# Shaping a minibinder against a PTS EIIB domain

A cysteine at the start of a glycine-rich loop is the landmark of this site on the PTS EIIB type-2 domain-containing protein from Eubacteriales. In EIIB domains of this type, such a cysteine relays a phosphoryl group to an incoming sugar. Every structure and binding outcome described here is computed, not measured.

Target sequence: MKRVIIACGSGIATSTIICNGVEKLLEEHGIAHQIVQCSLSEVASQTDNADLIVSSMPIGQDFGIPKVVGMAFLTGIGMEKVKEDILKALA

Starting minibinder, 89 residues: SNILYDGVLRVKNNVPKFAKEEGVEFMYYAAKFLTESYVYESKKKKNKKKVKKMFKKIKKARGDDKKLLKLIKELLDEIVKLIEKELNN

Computed backbone of the complex, before any changes:
Amino acid sequence: MKRVIIACGSGIATSTIICNGVEKLLEEHGIAHQIVQCSLSEVASQTDNADLIVSSMPIGQDFGIPKVVGMAFLTGIGMEKVKEDILKALA
Amino acid sequence: SNILYDGVLRVKNNVPKFAKEEGVEFMYYAAKFLTESYVYESKKKKNKKKVKKMFKKIKKARGDDKKLLKLIKELLDEIVKLIEKELNN
Repeated sequence: MKRVIIACGSGIATSTIICNGVEKLLEEHGIAHQIVQCSLSEVASQTDNADLIVSSMPIGQDFGIPKVVGMAFLTGIGMEKVKEDILKALA
Repeated sequence: SNILYDGVLRVKNNVPKFAKEEGVEFMYYAAKFLTESYVYESKKKKNKKKVKKMFKKIKKARGDDKKLLKLIKELLDEIVKLIEKELNN
């Protein structure tokens, strides 16, 4: 069971797009997962037992787990790279 | 279809929504990402120079949210126009 933090602003549109993109990717690869959605400011309190952080924009703080910026899910640009990065981080 | 063109349009058409939901800092990073993507893909030296110059103004406008968002919209409008011209040649 992989625990993935989706860290966005308070908005429904961006968090929904990123979350749906990550969920679809993990389902396509048969990766059992749990999504934890939180704000960018809440990430530090959610990192226990988390395997990956996917965020709407860069996070400077180091949490000792992989971080991926999910801009590609919003733009469509660089989708192959971001998907590869996510899968590698959860391998 | 042109992945860059579609991506720029997605962001351009949602500037007020993204600014409200994610904040101005998110819009700054989106503008940076799209500028870098355009500069990487374009073969038109003059156009790359123009887009880089426009982003430089955006970088200097950080801290003034109204000015920053206005300049970002202008950048995205210009990138769309430049891609449309490049596709028509």

The binder meets the target with its first two helices. From helix 1, E21 and E22 reach the target's cysteine loop, which runs from C8 into a helix at I12, A13 and T14. From helix 2, F26, Y29, A30 and F33 lie across a largely nonpolar surface around target M57 and M71. Binder I3, R10 and F33 meet the rim formed by target T75 and I77. Each mutant is built on, and compared with, the current lead, which is initially the starting design.

## The cysteine loop and the T75 rim

With E21Q/E22Y, the modelled interaction gets weaker. In the current lead, binder E21 makes backbone hydrogen bonds with target S10 and G11, while binder E22 hydrogen-bonds to target T14, S56 and the backbone of G9. The mutant has no reliable placement, so its contacts are unknown. It does remove two negative charges beside a loop whose backbone amides and hydroxyls should suit an anion.

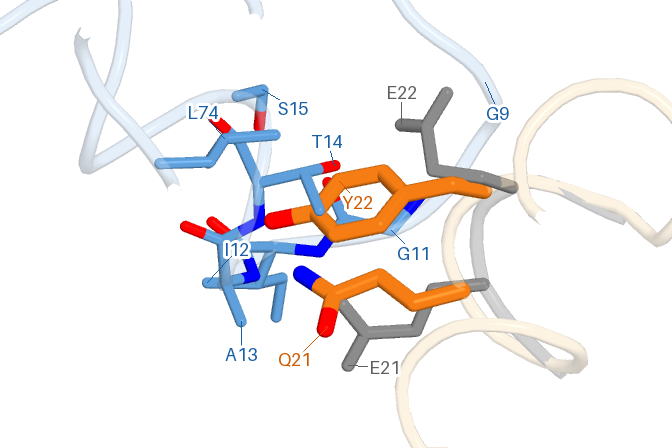
Binder E21Q/E22Y is overlaid on the earlier pose near target G9, G11 and T14, with old side chains gray, new ones orange and target residues blue. In every panel, a dashed line is a polar contact in that particular model; the text counts only contacts that most of the models share.

R10E/F33I brings a large predicted loss. Binder R10 normally rests against target T75 and hydrogen-bonds to its backbone, and binder F33 covers target M71, T75 and I77. The mutant cannot be positioned with confidence. Glutamate cannot replace arginine as a hydrogen-bond donor, and isoleucine offers less surface than a ring, so either mutation could be responsible.

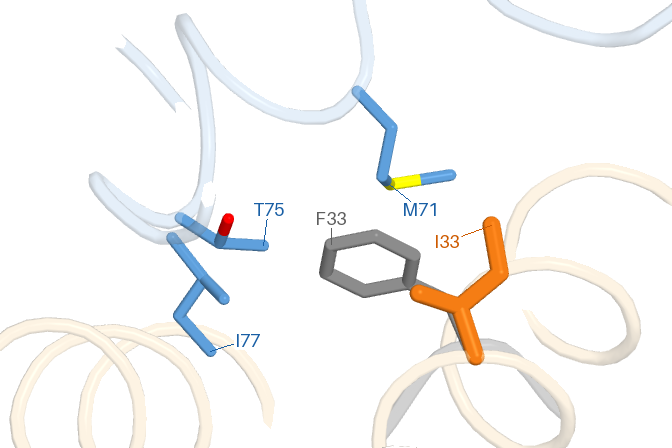
Binder F33I is superimposed on the earlier pose beside target M71, T75 and I77.

The mutant I3M/E21Y/E22S is predicted to bind much more weakly. It replaces both loop-facing glutamates along with binder I3, which lies against target I77, and no dependable binding mode emerges. Serine is probably too short to bridge the partners of binder E22, although the three effects cannot be separated.

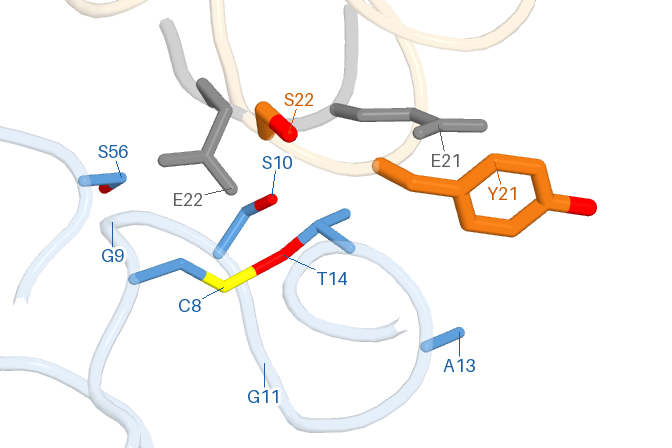
Binder E21Y and E22S are shown with target C8, G9, S10, T14 and S56.

The modelled interface deteriorates with K17E/F18I. In helix 1 of the current lead, K17 only grazes target A13, and F18 leans on target T14. The mutant's position is uncertain, leaving no new contacts to interpret. Losing the aromatic cover over that threonine is one plausible cost, and the charge reversal is another.

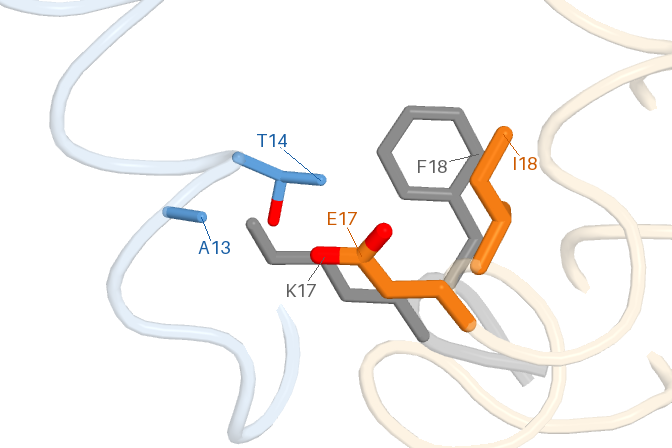
Binder K17E and F18I appear beside target A13 and T14.

E21R on its own gives a predicted loss. The arginine's backbone still hydrogen-bonds to target S10 and G11, but the packing against G11 disappears, as does that of binder R10 against target T75. The side chain therefore seems to matter even where the backbone does the bonding. A positive charge may fit poorly at the start of a target helix, where exposed amides favor anions.

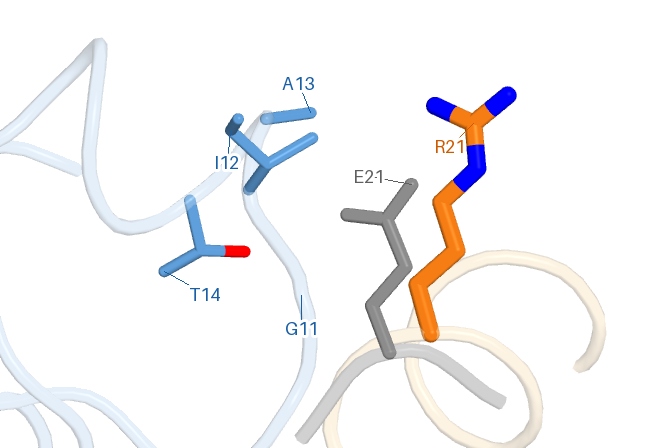
Binder E21R is drawn with target G11, I12, A13 and T14.

## The aromatic face and its edges

F18W/F33Y is predicted to bind more tightly and becomes the current lead. Binder W18 keeps the contact with target T14 using a larger ring system. Binder Y33 still covers target M71, T75 and I77, and adds a hydrogen bond to the I77 backbone, although binder R10 stops packing against T75. Adding a polar bond while keeping the ring is an attractive explanation, but neither mutation is tested alone.

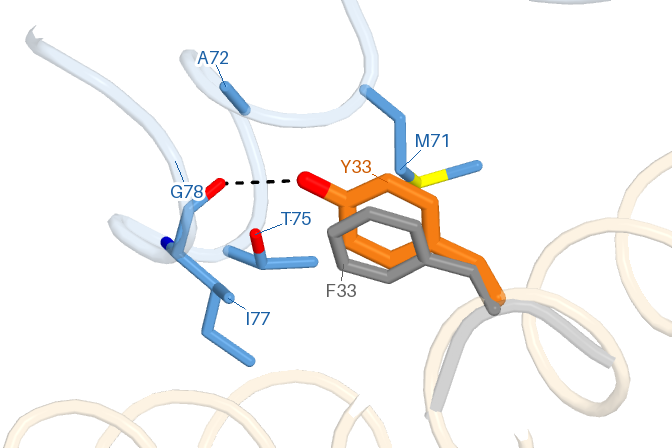
Binder F33Y is shown among target M71, A72, T75, I77 and G78.

With Y40K, the modelled interaction gets stronger, and the mutation is carried forward. Neither tyrosine nor lysine at this helix 2 position makes a lasting contact with the target. Elsewhere, the mutant picks up packing between binder Y29 and target M57, a contact also seen in the starting design. The benefit appears indirect, and the local contacts do not explain it.

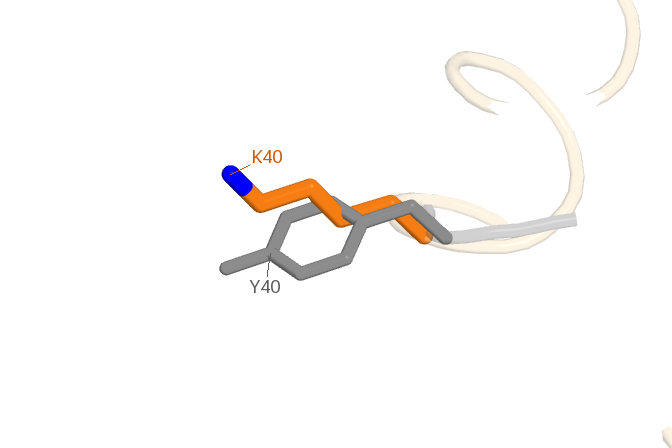
Binder Y40K is shown with no target residue close enough to draw.

I3W weakens the modelled interaction and is dropped. Tryptophan, near the start of helix 1, rests on target I77 just as isoleucine does. The added bulk finds no new partner and may simply be harder to accommodate at this edge.

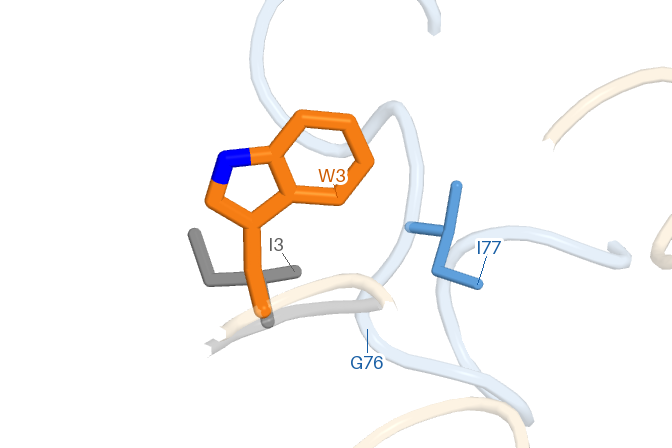
Binder I3W appears next to target G76 and I77.

Y29F leaves predicted binding about the same, so the current lead keeps its tyrosine. Binder Y29 spans target M57, P58, V69 and M71, whereas phenylalanine retains only M57 and P58. Binder E21 also loses some loop contacts, and E22 its bond to target S56. That these losses cost so little suggests that the ring lying over M57 and P58 matters more than its hydroxyl.

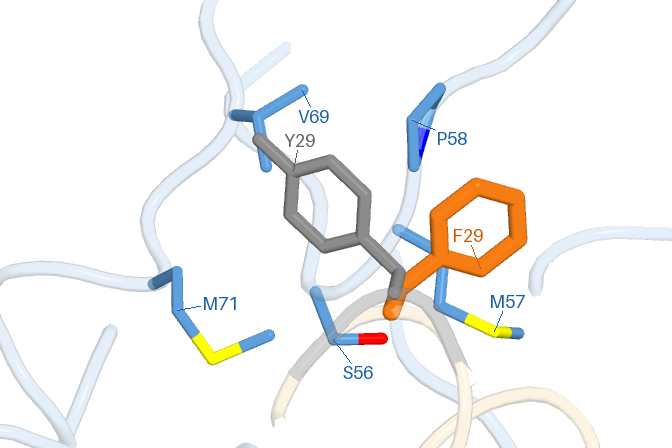
Binder Y29F is drawn with target M57, P58, V69 and M71.

## The center, from T14 to the methionines

The modelled interface deteriorates sharply with E22W. Tryptophan keeps a hydrogen bond to target T14 and reaches target I17 and L74, but gives up the glutamate's bonds to G9 and S56. Its neighbors shift too: binder W18 leaves target T14, and binder E21 loses part of its hold on target S10 and G11. Extra nonpolar contact apparently cannot replace a compact group accepting several hydrogen bonds.

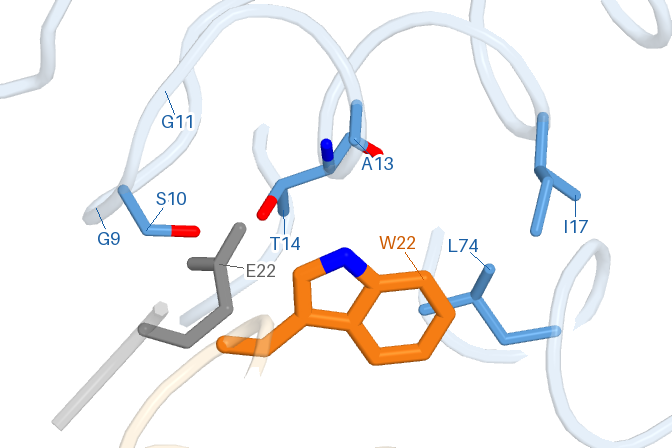
Binder E22W is shown with target G9, T14, I17 and L74.

E25Y/F26S produces a large predicted loss. Binder position 25 touches target M57 with either side chain. Binder F26, however, nestles among target S56, M57, M71 and L74, while serine scarcely reaches S56 and M71. Contacts around the cysteine loop rearrange as well. The space left by the missing ring is the likeliest cause, though Y25 may contribute.

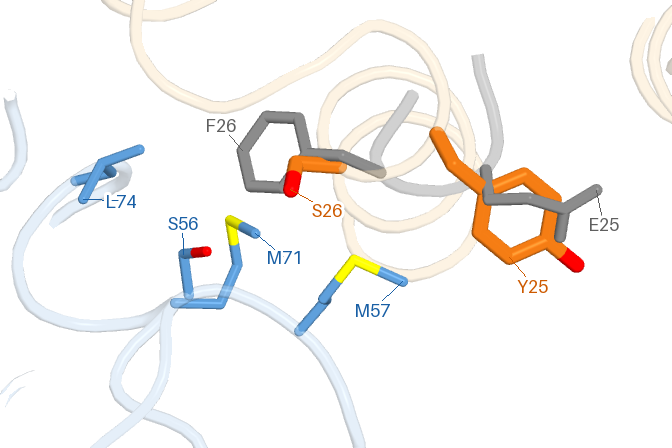
Binder E25Y and F26S appear with target S56, M57, M71 and L74.

E21M/F26M/Y33L is predicted to bind far more weakly. Binder M21 loses the loop hydrogen bonds and merely brushes target I17. Binder M26 keeps most of phenylalanine's partners but not target M57, and binder L33 retains only target M71. The unchanged binder E22 also loses its bonds to target G9 and T14. New contacts from binder R10 and V11 near target T75 do not compensate, and the damage cannot be assigned to one mutation.

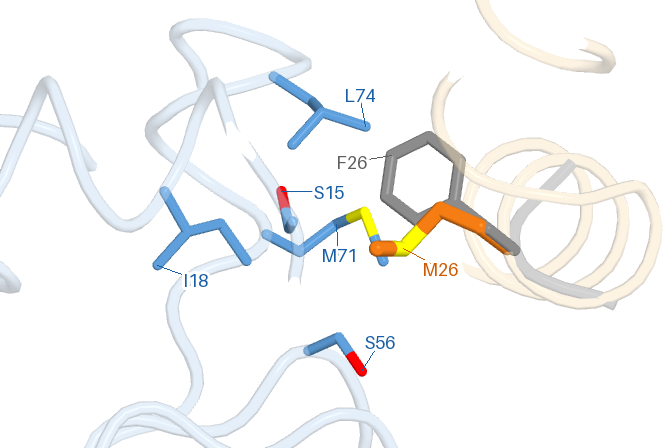
Binder F26M is shown near target S56, M71 and L74, with the old binder laid onto the new pose.

E25K makes no appreciable difference to the modelled interaction and is not kept. The glutamate, early in helix 2, lies against target M57, which the lysine hardly touches, while binder W18 gains contact with target L74. Tolerance of a full charge reversal suggests that this position is peripheral, in contrast to binder position 21.

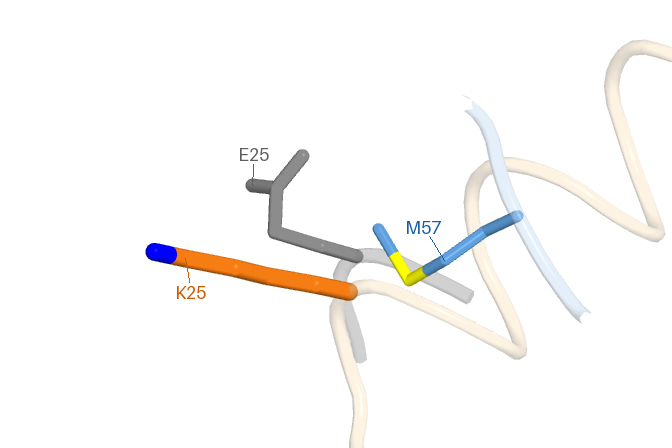
Binder E25K is drawn beside target M57.

## The flanks at I77 and A13

With S37L, the modelled interaction gets much weaker. The serine in helix 2 only skims target I77, and leucine makes fuller contact with it. Helix 1 gains contacts with target L74 and T75 too, but binder Y29 loses target V69 and M71, and binder Y33 also loses M71. The larger side chain may act as a wedge, lifting helix 2 from a more valuable surface.

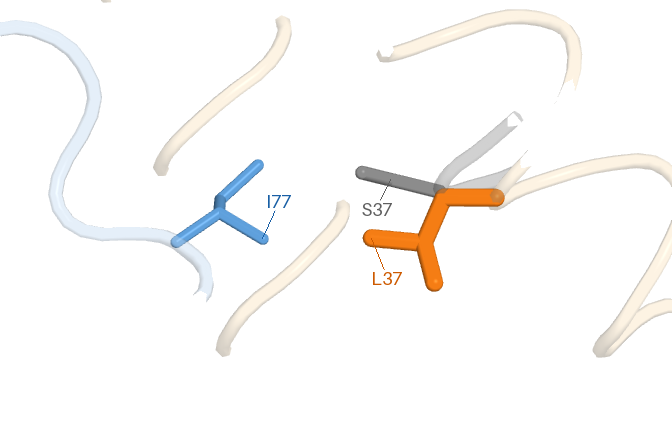
Binder S37L appears alongside target I77.

K17I/V24P/I79M improves the modelled interface, and all three mutations enter the current lead. Binder I17, like the lysine before it, only grazes target A13, and binder positions 24 and 79, in helices 2 and 4, have no persistent target contact before or after. The gains lie elsewhere: binder R10 packs against target T75 again, binder W18 reaches target L74, and binder E21 hydrogen-bonds to the backbone of target I12. Binder E25, meanwhile, leaves target M57. Proline often suits the start of a helix and might steady the turn beside the loop-facing glutamates, but no mutant isolates its effect.

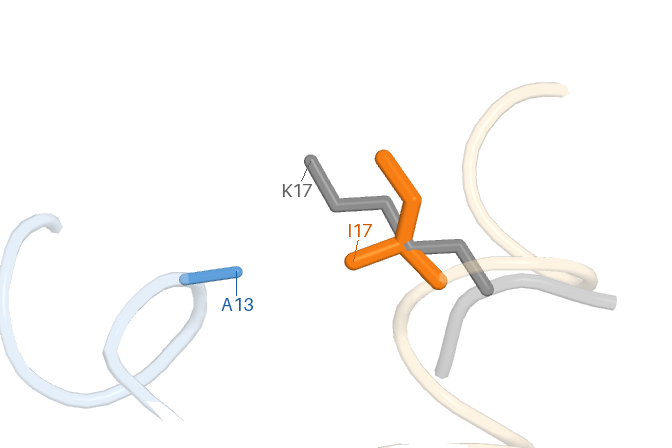
Binder K17I is shown next to target A13.

Predicted binding is essentially unchanged by L4M, and the current lead stands. Methionine in helix 1 settles against target I77, which leucine barely reaches, but binder S37 loses its own contact with that residue. One rim contact seems to be traded for another.

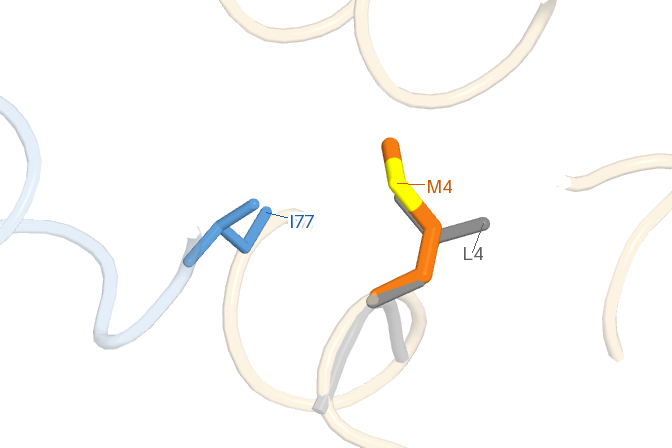
Binder L4M is drawn with target I77.

I17L/E22Q/L34I results in a predicted loss. Binder L17 remains at the fringe of target A13, and binder I34 keeps a faint contact with target I77 but not T75. Binder Q22 preserves the hydrogen bonds to target G9, T14 and S56, while binder E21 shifts a bond from the backbone of target I12 to that of T14. With so much retained, the missing charge at position 22 is a reasonable suspect, although the other two mutations may share the blame.

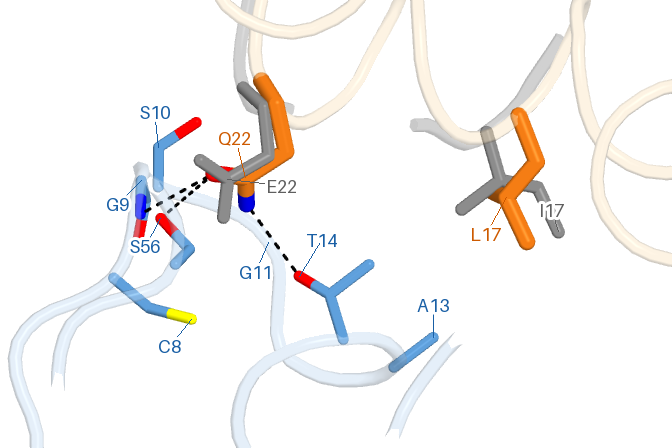
Binder I17L and E22Q appear with target C8, G9, A13, T14 and S56.

## The whole interface

The best design overall carries K17I/F18W/V24P/F33Y/Y40K/I79M. It is predicted to bind much more tightly than the starting design, and its interface is modelled with confidence.

Final sequence: SNILYDGVLRVKNNVPIWAKEEGPEFMYYAAKYLTESYVKESKKKKNKKKVKKMFKKIKKARGDDKKLLKLIKELLDEMVKLIEKELNN

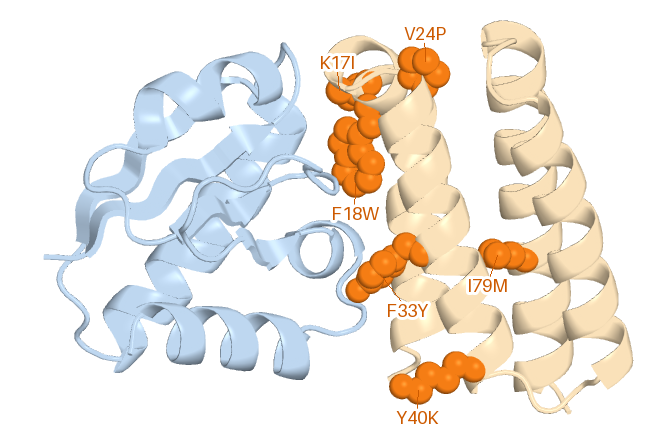
The final complex is shown with the target pale blue, the binder pale orange and the side chains that differ from the start as orange spheres.

At the cysteine loop, the predictions favor glutamates at binder positions 21 and 22. The first engages the target from S10 to A13, and the second sits against target C8 while bonding to G9, T14 and S56, perhaps much as a phosphate would. Beside them, the models favor aromatic side chains on the binder: W18 over target T14 and L74, F26 between the two target methionines, tyrosine or phenylalanine at 29 over target M57 and P58, and Y33 reaching the backbone of target I77. At the rim, they favor keeping binder R10 against target T75, with a moderately sized I3 and a small S37 beside target I77.

Binder positions 4 and 25 appear tolerant, and positions without direct contact, such as 40, can still yield a predicted gain. The changes to avoid, by these predictions, are removing or reversing the negative charge at the loop, replacing the central rings with nonaromatic side chains, and adding bulk at binder positions 3, 22 or 37.